Student: The target is a MoaD/ThiS family protein from Bacillota.

Target sequence: MQVIAYPPFDALLGAREITLPLQDITLWELLQALAREHPDFARELPREAGDEALRSRLLPLGAGHVYSVRDVLPAGGTVKLFPPVAGG

Starting minibinder: SVEATRRYAEYVEKNVPPDKESLIFTLLALRSSVKSPRIKRKIQELIDKAMRGEVSEKEFKRRVRRIRKLVLKYERIPKDIVDRFINVLLQ

Predicted starting complex, target first:
């Protein structure tokens, strides 16, 4: 899996691009893997897997759409981490 | 607020490469910046079509130009700020 982190997440993860040797995982599992290695990033995640709670903190996009916490990620795919946008 | 709208426009110009996810984020940011429910719906319709793969590049840009006209006519967002979003979407 590849992660592309846009500000401020590039600073929280210490890199713009991260490659993880993970496959057949959900979006939530990917975020938990990042959180285990990056405490500053972990603080930005909700405690539990929930789309509304996550999207108030971070917008996860990839494969042309916004991922749900339960979406299984495409093998060898890329997840792009954007800041939240106000509701509406 | 105009300040929040400008901040999103600057963010997308600086950080957003020309790819599908970045265009969807740019549309979401524009949608959050307009007040008209009608204009919000048109932006959301374009987002939904883009996510479903139901819009060609040519049709996407045609709809973006229509949204630009509506925003400039009915919203109180400075033209230079509107065009920062639109230029990202039309590149």
């Amino acid at each position: 899996m590849q992660v592309i982190a846009y500000p401020p997440f590039d600073a929280l993860l210490g890199a713009r691009e991260i490659t993880l040797p993970l496959q057949d995982i959900t979006l939530w599992e990917l975020l938990q893997a990042l959180a285990r290695e990056h405490p500053d990033f972990a603080r930005e995640l909700p405690r539990e897997a929930g789309d509304e709670a996550l999207r108030s903190r971070l917008l996860p996009l990839g494969a042309g759409h916004v991922y749900s916490v339960r979406d299984v990620l495409p093998a060898g795919g890329t997840v792009k981490l954007f800041p939240p946008v106000a509701g509406g | 607020s105009v300040e929040a709208t400008r901040r999103y426009a600057e963010y997308v110009e600086k950080n957003v490469p020309p790819d599908k996810e970045s265009l969807i984020f740019t549309l979401l940011a524009l949608r959050s910046s307009v007040k008209s429910p009608r204009i919000k719906r048109k932006i959301q319709e374009l987002i939904d079509k883009a996510m479903r793969g139901e819009v060609s590049e040519k049709e996407f840009k045609r709809r973006v130009r229509r949204i630009r006209k509506l925003v400039l006519k009915y919203e109180r967002i400075p033209k230079d700020i509107v065009d920062r979003f639109i230029n990202v979407l039309l590149q």

All structures and binding effects here are computed, not measured.

The first step is Glu21Thr. In the binder's second helix, Glu21 rests against target Leu61, Gly62, Lys80 and Phe82, forms a salt bridge with Lys80, and hydrogen-bonds to the backbone of Ala63 and Gly64. Is the variant predicted to be a poorer binder?

Tutor: Yes, far poorer, with no reliable placement on the target. Threonine is short and uncharged, so it probably cannot bridge the target's loop and lysine as glutamate does.

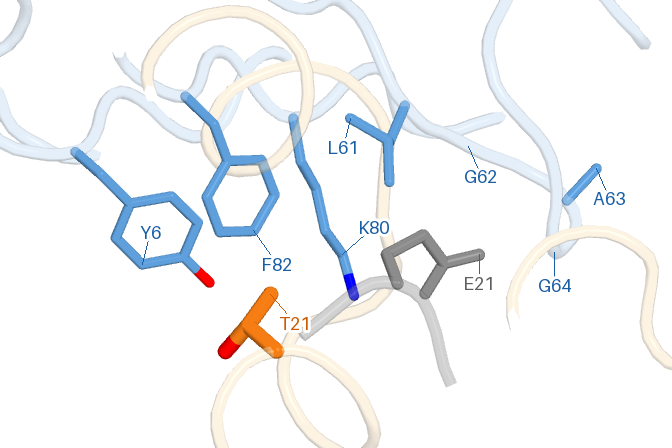
Glu21Thr overlaid on the earlier pose near target Ala63, Gly64 and Lys80, with the old side chain gray, the new one orange and target residues blue. The close-ups each come from a single predicted structure, whose polar contacts are dashed; a bond that most other predictions lack is treated as absent in the text.

Student: Binder Phe25, on the same helix, lies against target Leu59, Phe82, Pro83 and Val85. Is Phe25Ile predicted to be favourable or unfavourable?

Tutor: Unfavourable. Isoleucine keeps the other contacts but misses Pro83. Binder Tyr8 trades its backbone hydrogen bond from target Ala86 to Pro83, and binder Arg31 loses its bond to target Gly88. A broad ring probably covers this hydrophobic patch better.

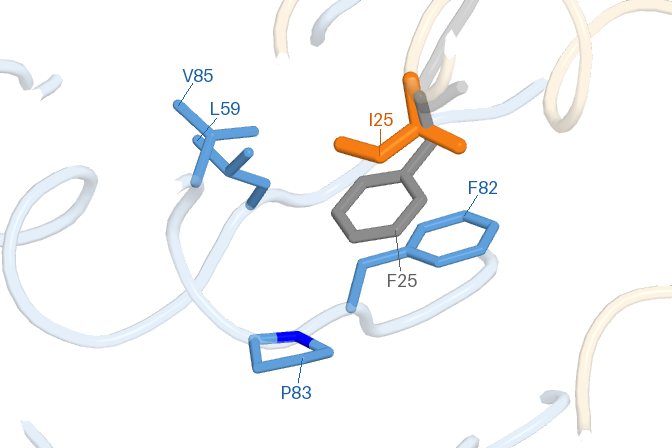
Phe25Ile with target Leu59, Phe82, Pro83 and Val85.

Student: Phe25Pro replaces that same ring. Should this variant bind more tightly than the starting design?

Tutor: No, it is predicted to bind far less tightly, and no convincing bound arrangement emerges. Proline offers little surface to the patch and, lacking a backbone NH, may also distort the helix.

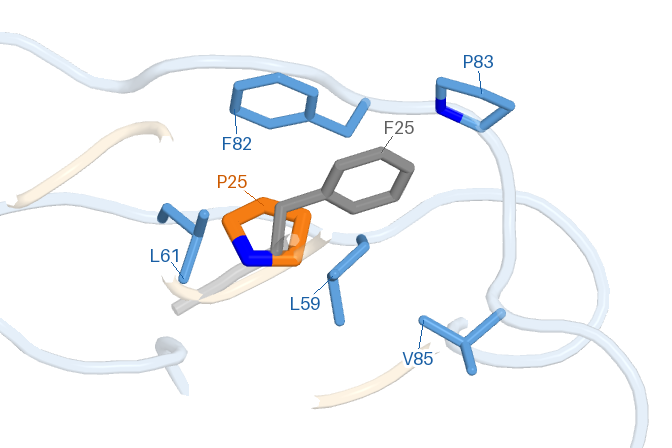
Phe25Pro with target Leu59, Phe82, Pro83 and Val85.

Student: Further along that helix, binder Leu28 only grazes target Leu59 and Val85. Does Leu28Gly weaken predicted binding?

Tutor: Yes, greatly. Glycine just brushes Val85, while binder Ile24 loses target Leu61 and Gly64, and binder Phe25 loses Leu59. The leucine may brace its neighbours, and glycine may also loosen the helix.

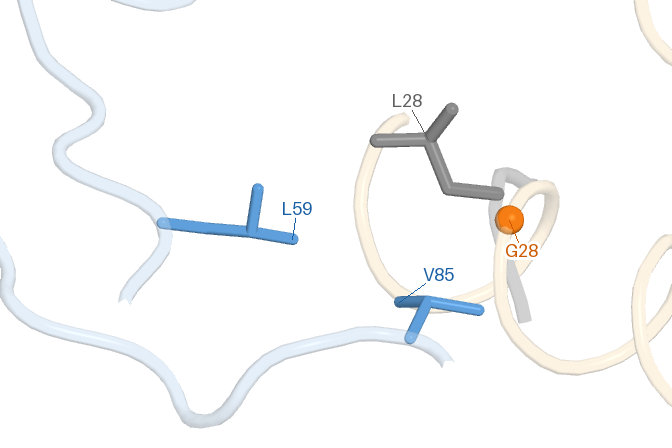
Leu28Gly with target Leu59 and Val85.

Student: Met51, in the binder's third helix, leans on target His65. Characterise the predicted outcome of Met51Gln.

Tutor: Improved binding, making this the best design so far. Glutamine keeps the His65 contact and adds a hydrogen bond to the backbone of target Val66. A similarly long side chain with a polar tip plausibly suits this loop's available backbone groups.

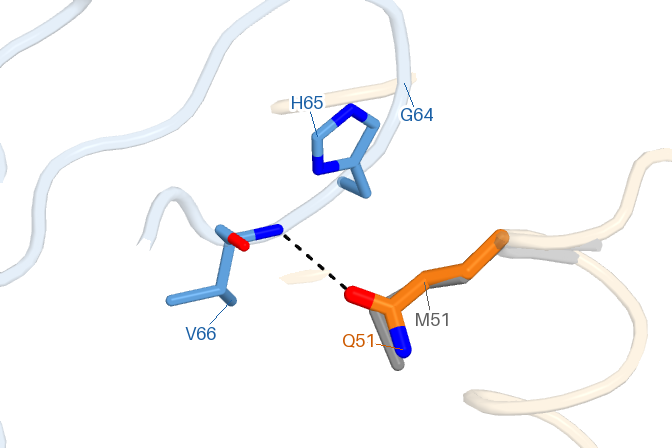
Met51Gln with target Gly64, His65 and Val66.

Student: With Gln51 carried forward, the next swap is Tyr8Arg, in the binder's first helix. Tyr8 sits against target Val85 and hydrogen-bonds to the Ala86 backbone. What is the modelled impact on the bound state?

Tutor: It is destabilised. Arginine hydrogen-bonds to the backbone of target Val85 and Gly87, and binder Ser22 gains a bond to target Lys80. However, binder Lys20 loses target Gly64, and binder Glu21 loses Leu61 and Phe82. Those distant losses may matter more than the local exchange.

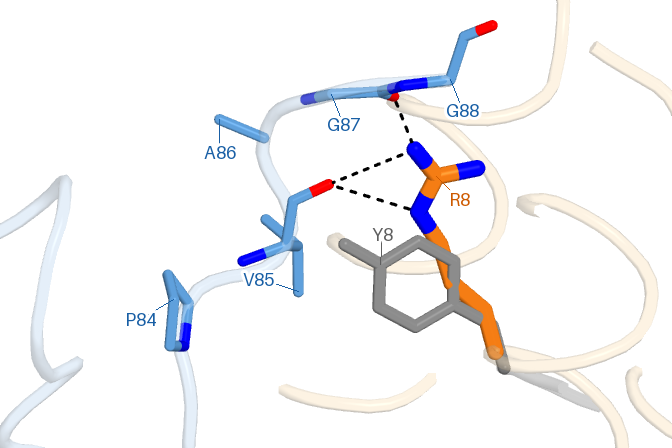
Tyr8Arg with target Val85, Ala86 and Gly87.

Student: Phe25Tyr adds a hydroxyl to the binder ring facing target Leu59, Phe82, Pro83 and Val85. Is it predicted to be a poorer binder than the best design so far?

Tutor: No, about equivalent, so Phe25 stays. Tyrosine retains those contacts and hydrogen-bonds to the Pro83 backbone, while binder Ser32 meets target Val85. The ring seems to be what counts; the new bond may only repay the cost of taking the hydroxyl out of water.

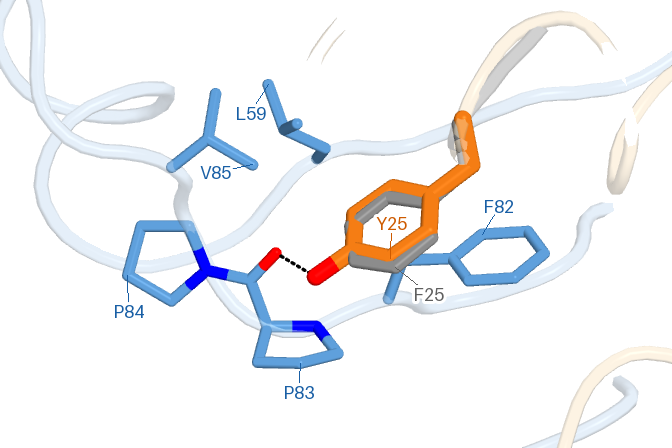
Phe25Tyr with target Leu59, Phe82, Pro83 and Val85.

Student: Binder Ser22, in the second helix, makes only glancing contact with target Tyr6 and Phe82. Is Ser22Gly expected to be favourable or unfavourable?

Tutor: Favourable, and it joins Gln51 in the best design so far. Glycine only skims Phe82, and binder Glu21 stops resting on that ring. The contacts do not explain the gain, though removing a polar group beside aromatic rings might let the helix settle more comfortably.

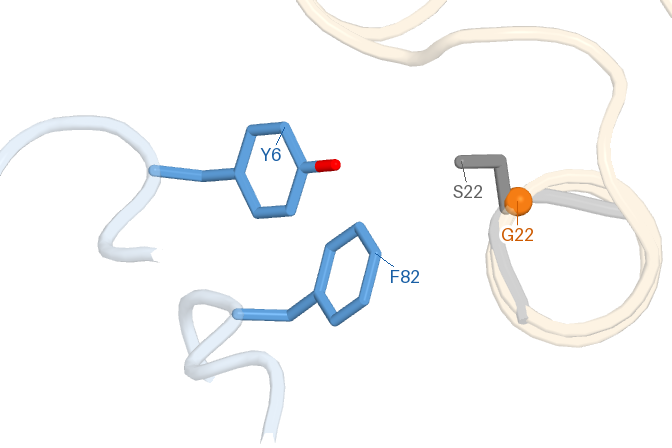
Ser22Gly with target Tyr6 and Phe82.

Student: Now Phe25Tyr comes on top of Gly22 and Gln51, with Phe25 still covering target Leu59, Phe82, Pro83 and Val85. Is tighter binding predicted?

Tutor: No, it looks about as tight, and the swap is not kept. Tyrosine again preserves the packing and bonds to the Pro83 backbone, while binder Gln51 loses its bond to target Val66. Either ring appears to serve.

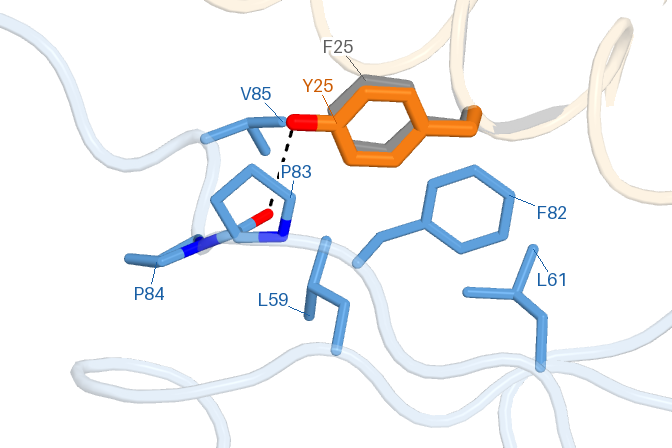
Phe25Tyr with target Leu59, Leu61, Phe82, Pro83 and Val85.

Student: Tyr11, in the binder's first helix, lies against target Pro7 and Pro83 and hydrogen-bonds to the Pro7 backbone. Does Tyr11Leu weaken computed binding?

Tutor: Yes, it does. Leucine touches both prolines but cannot make that bond. Binder Asn15 gains a backbone hydrogen bond with target Arg16, while binder Gln51 loses its bond to Val66. Aromatic rings pack well on prolines, so the ring, the hydroxyl or both may be missed.

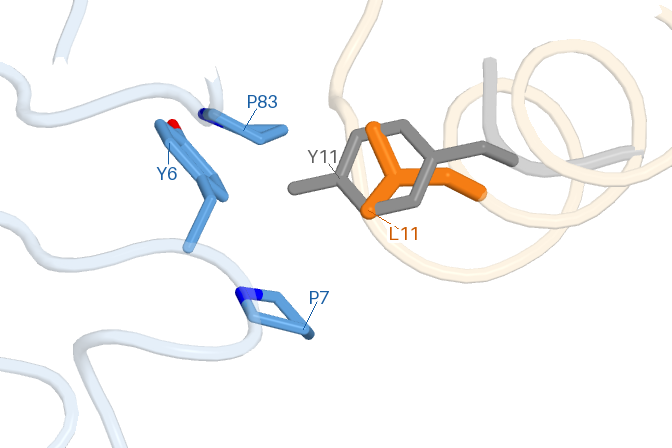
Tyr11Leu with target Tyr6, Pro7 and Pro83.

Student: Binder Glu21 now touches target Leu61 and Gly62, pairs with Lys80, and bonds to the Ala63 and Gly64 backbone. How would you describe the predicted outcome of Glu21Ile?

Tutor: Severely impaired binding, with no dependable docked position. Isoleucine can supply neither the salt bridge nor those hydrogen bonds, which suggests that hydrophobic bulk is no substitute for the carboxylate.

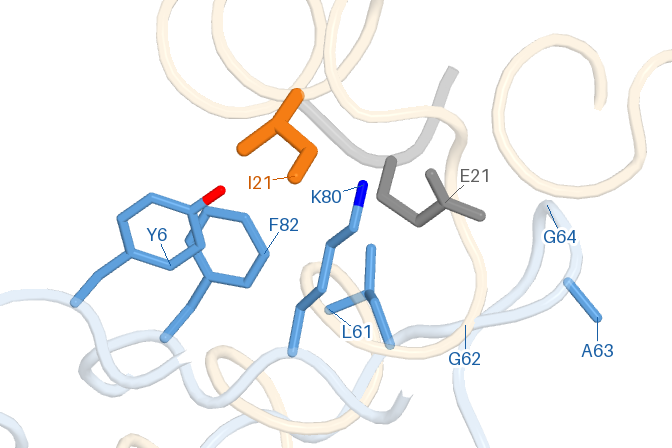
Glu21Ile overlaid on the earlier pose near target Leu61, Ala63, Gly64 and Lys80.

Student: Tyr8Arg returns, now with Gly22 present. Binder Tyr8 still contacts target Val85 and bonds to the Ala86 backbone. How is the bound state predicted to respond?

Tutor: It is essentially unaltered, so Tyr8 remains. Arginine again bonds to the backbone of target Val85 and Gly87, this time without losses elsewhere. Its earlier penalty therefore seems to depend on the surrounding design.

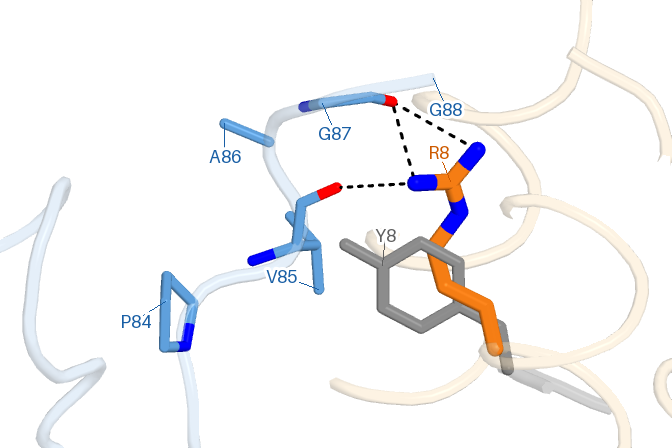
Tyr8Arg with target Pro84, Val85, Ala86 and Gly87.

Student: Tyr8Phe keeps the binder ring beside target Val85 but removes the hydroxyl that reaches Ala86. Is this a poorer binder in the predictions?

Tutor: No, a comparable one, and it is not adopted. Phenylalanine holds on to Val85, binder Leu28 gains contact there, and binder Gln51 loses its bond to target Val66. The Ala86 bond appears dispensable.

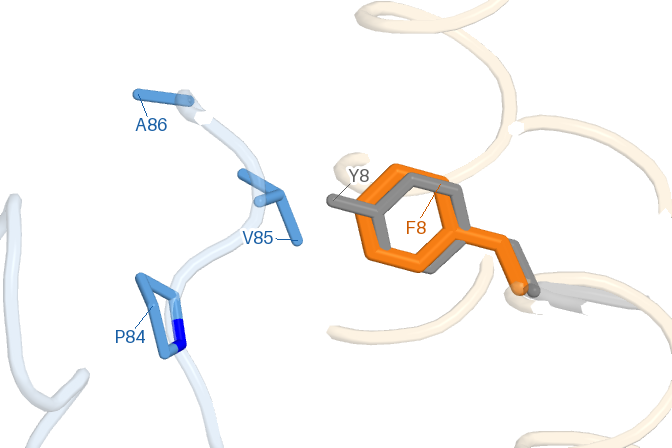
Tyr8Phe with target Pro84, Val85 and Ala86.

Student: Lys20, early in the binder's second helix, rests on target Gly64. Is Lys20Asp computed to be favourable or unfavourable?

Tutor: Neither; it looks neutral, and Lys20 stays. Aspartate scarcely reaches Gly64, and binder Ile24 loses its contact there too. Since even reversing the charge is tolerated, this position probably contributes little.

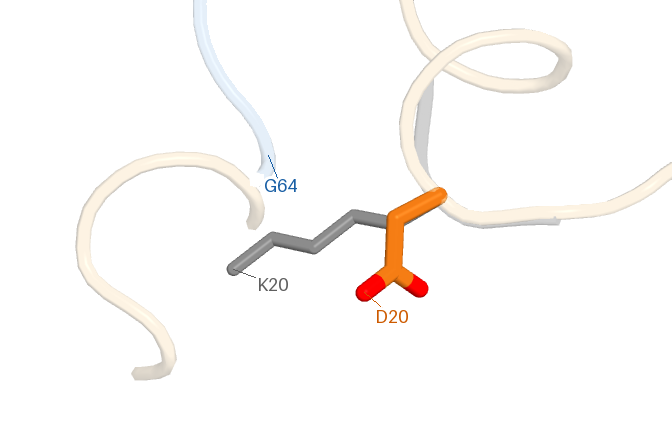
Lys20Asp with target Gly64.

Student: Val2, at the start of the binder's first helix, has no persistent contact with the target. Should Val2Ile bind more tightly?

Tutor: No, just as tightly by prediction, so it is left out. Isoleucine also makes no lasting contact, and its extra carbon presumably has nothing on the target to meet.

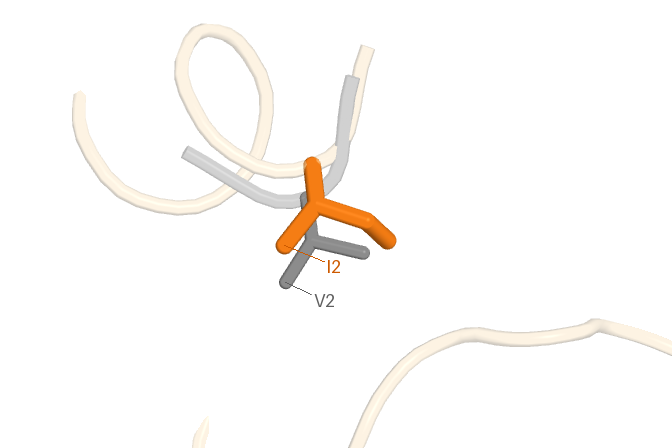
Val2Ile, with no target residue close enough to draw.

Student: Val71, in the binder's fourth helix, also lacks a stable target contact. Is Val71Ala expected to weaken binding?

Tutor: No, binding looks unaffected, and Val71 is retained. Alanine stays clear of the target too. Binder Gln51 again loses its bond to target Val66 without apparent cost, so that bond may not fully explain glutamine's benefit.

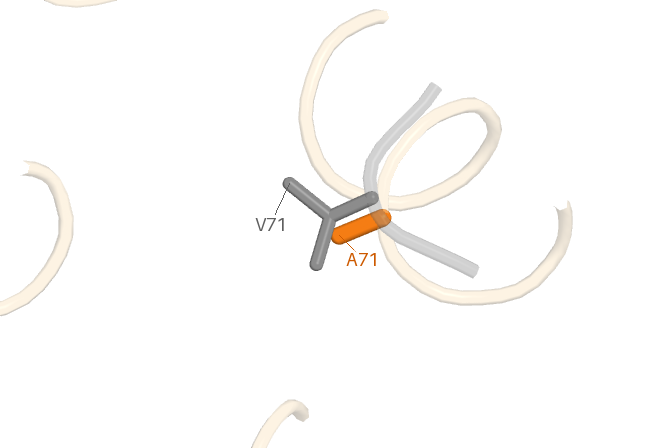
Val71Ala, with no target residue near enough to show.

Student: Binder Leu28 now lightly brushes target Leu59, Val66 and Val85. Characterise the modelled outcome of Leu28Phe.

Tutor: Roughly unchanged binding, so Leu28 stays. Phenylalanine settles firmly against those same residues, yet brings no clear gain. Together with the glycine result, this suggests the position needs some bulk and leucine already provides enough.

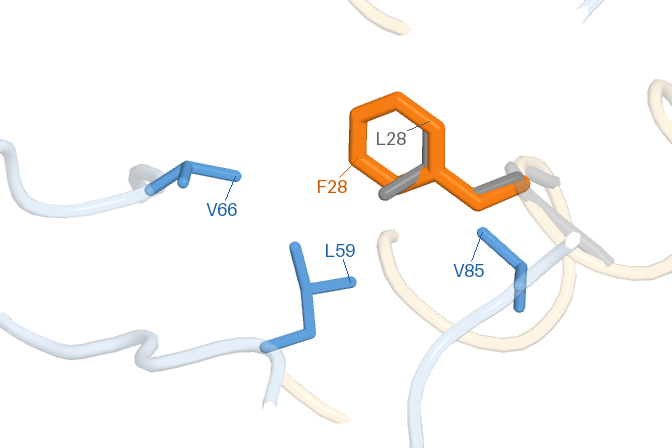
Leu28Phe with target Leu59, Val66 and Val85.

Student: Glu21Thr comes back with Gly22 and Gln51 in place. Binder Glu21 touches target Leu61 and Gly62, pairs with Lys80, and bonds to the Ala63 and Gly64 backbone. What is the predicted impact on the bound state?

Tutor: It is strongly destabilised, again without a trustworthy placement. The improvements elsewhere apparently cannot make up for glutamate's reach and charge.

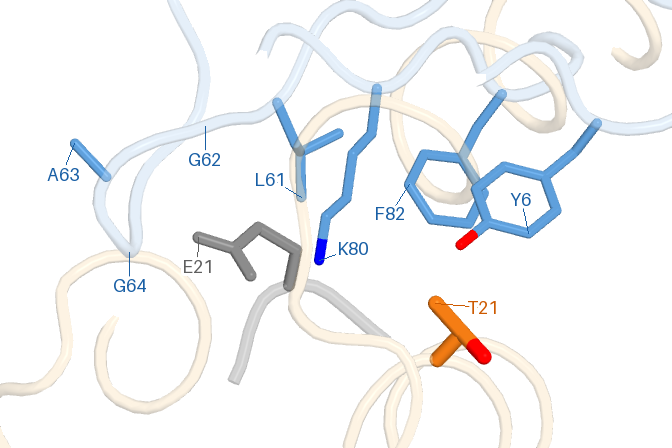
Glu21Thr overlaid on the earlier pose near target Gly62, Ala63, Gly64 and Lys80.

Student: Which design is best overall?

Tutor: The one carrying Ser22Gly and Met51Gln. It is predicted to bind far better than the start, with a confidently modelled interface.

Final sequence: SVEATRRYAEYVEKNVPPDKEGLIFTLLALRSSVKSPRIKRKIQELIDKAQRGEVSEKEFKRRVRRIRKLVLKYERIPKDIVDRFINVLLQ

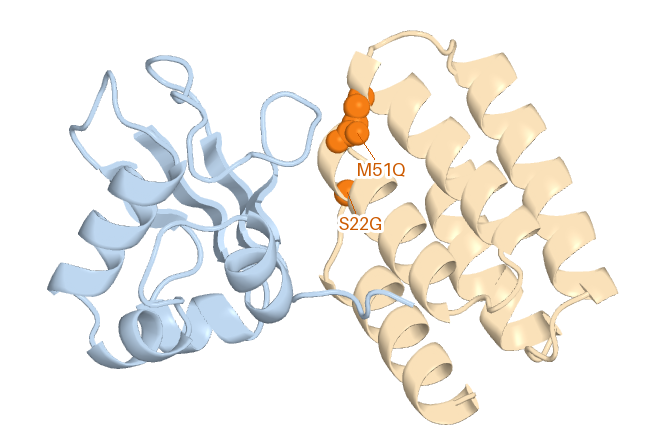
The final complex, with the target pale blue, the binder pale orange, and the changed positions Gly22 and Gln51 as orange spheres.

Student: What does this target want from a binder?

Tutor: The predictions favour glutamate at binder position 21, linking target Lys80 to the Ala63 and Gly64 backbone. They favour phenylalanine or tyrosine at 25, over target Leu59, Phe82, Pro83 and Val85, supported by leucine or phenylalanine at 28. Tyrosine suits position 11, against target Pro7 and Pro83. Glutamine is preferred to methionine at 51, beside target His65 and Val66, and glycine to serine at 22.

Binder position 8 accepts either aromatic ring tried, and arginine depending on context, while 2, 20 and 71 tolerate the swaps tested. The predictions argue against threonine or isoleucine at 21, isoleucine or proline at 25, glycine at 28 and leucine at 11. They favour preserving the charged anchor and the hydrophobic packing around it, since extra contacts alone do not reliably help.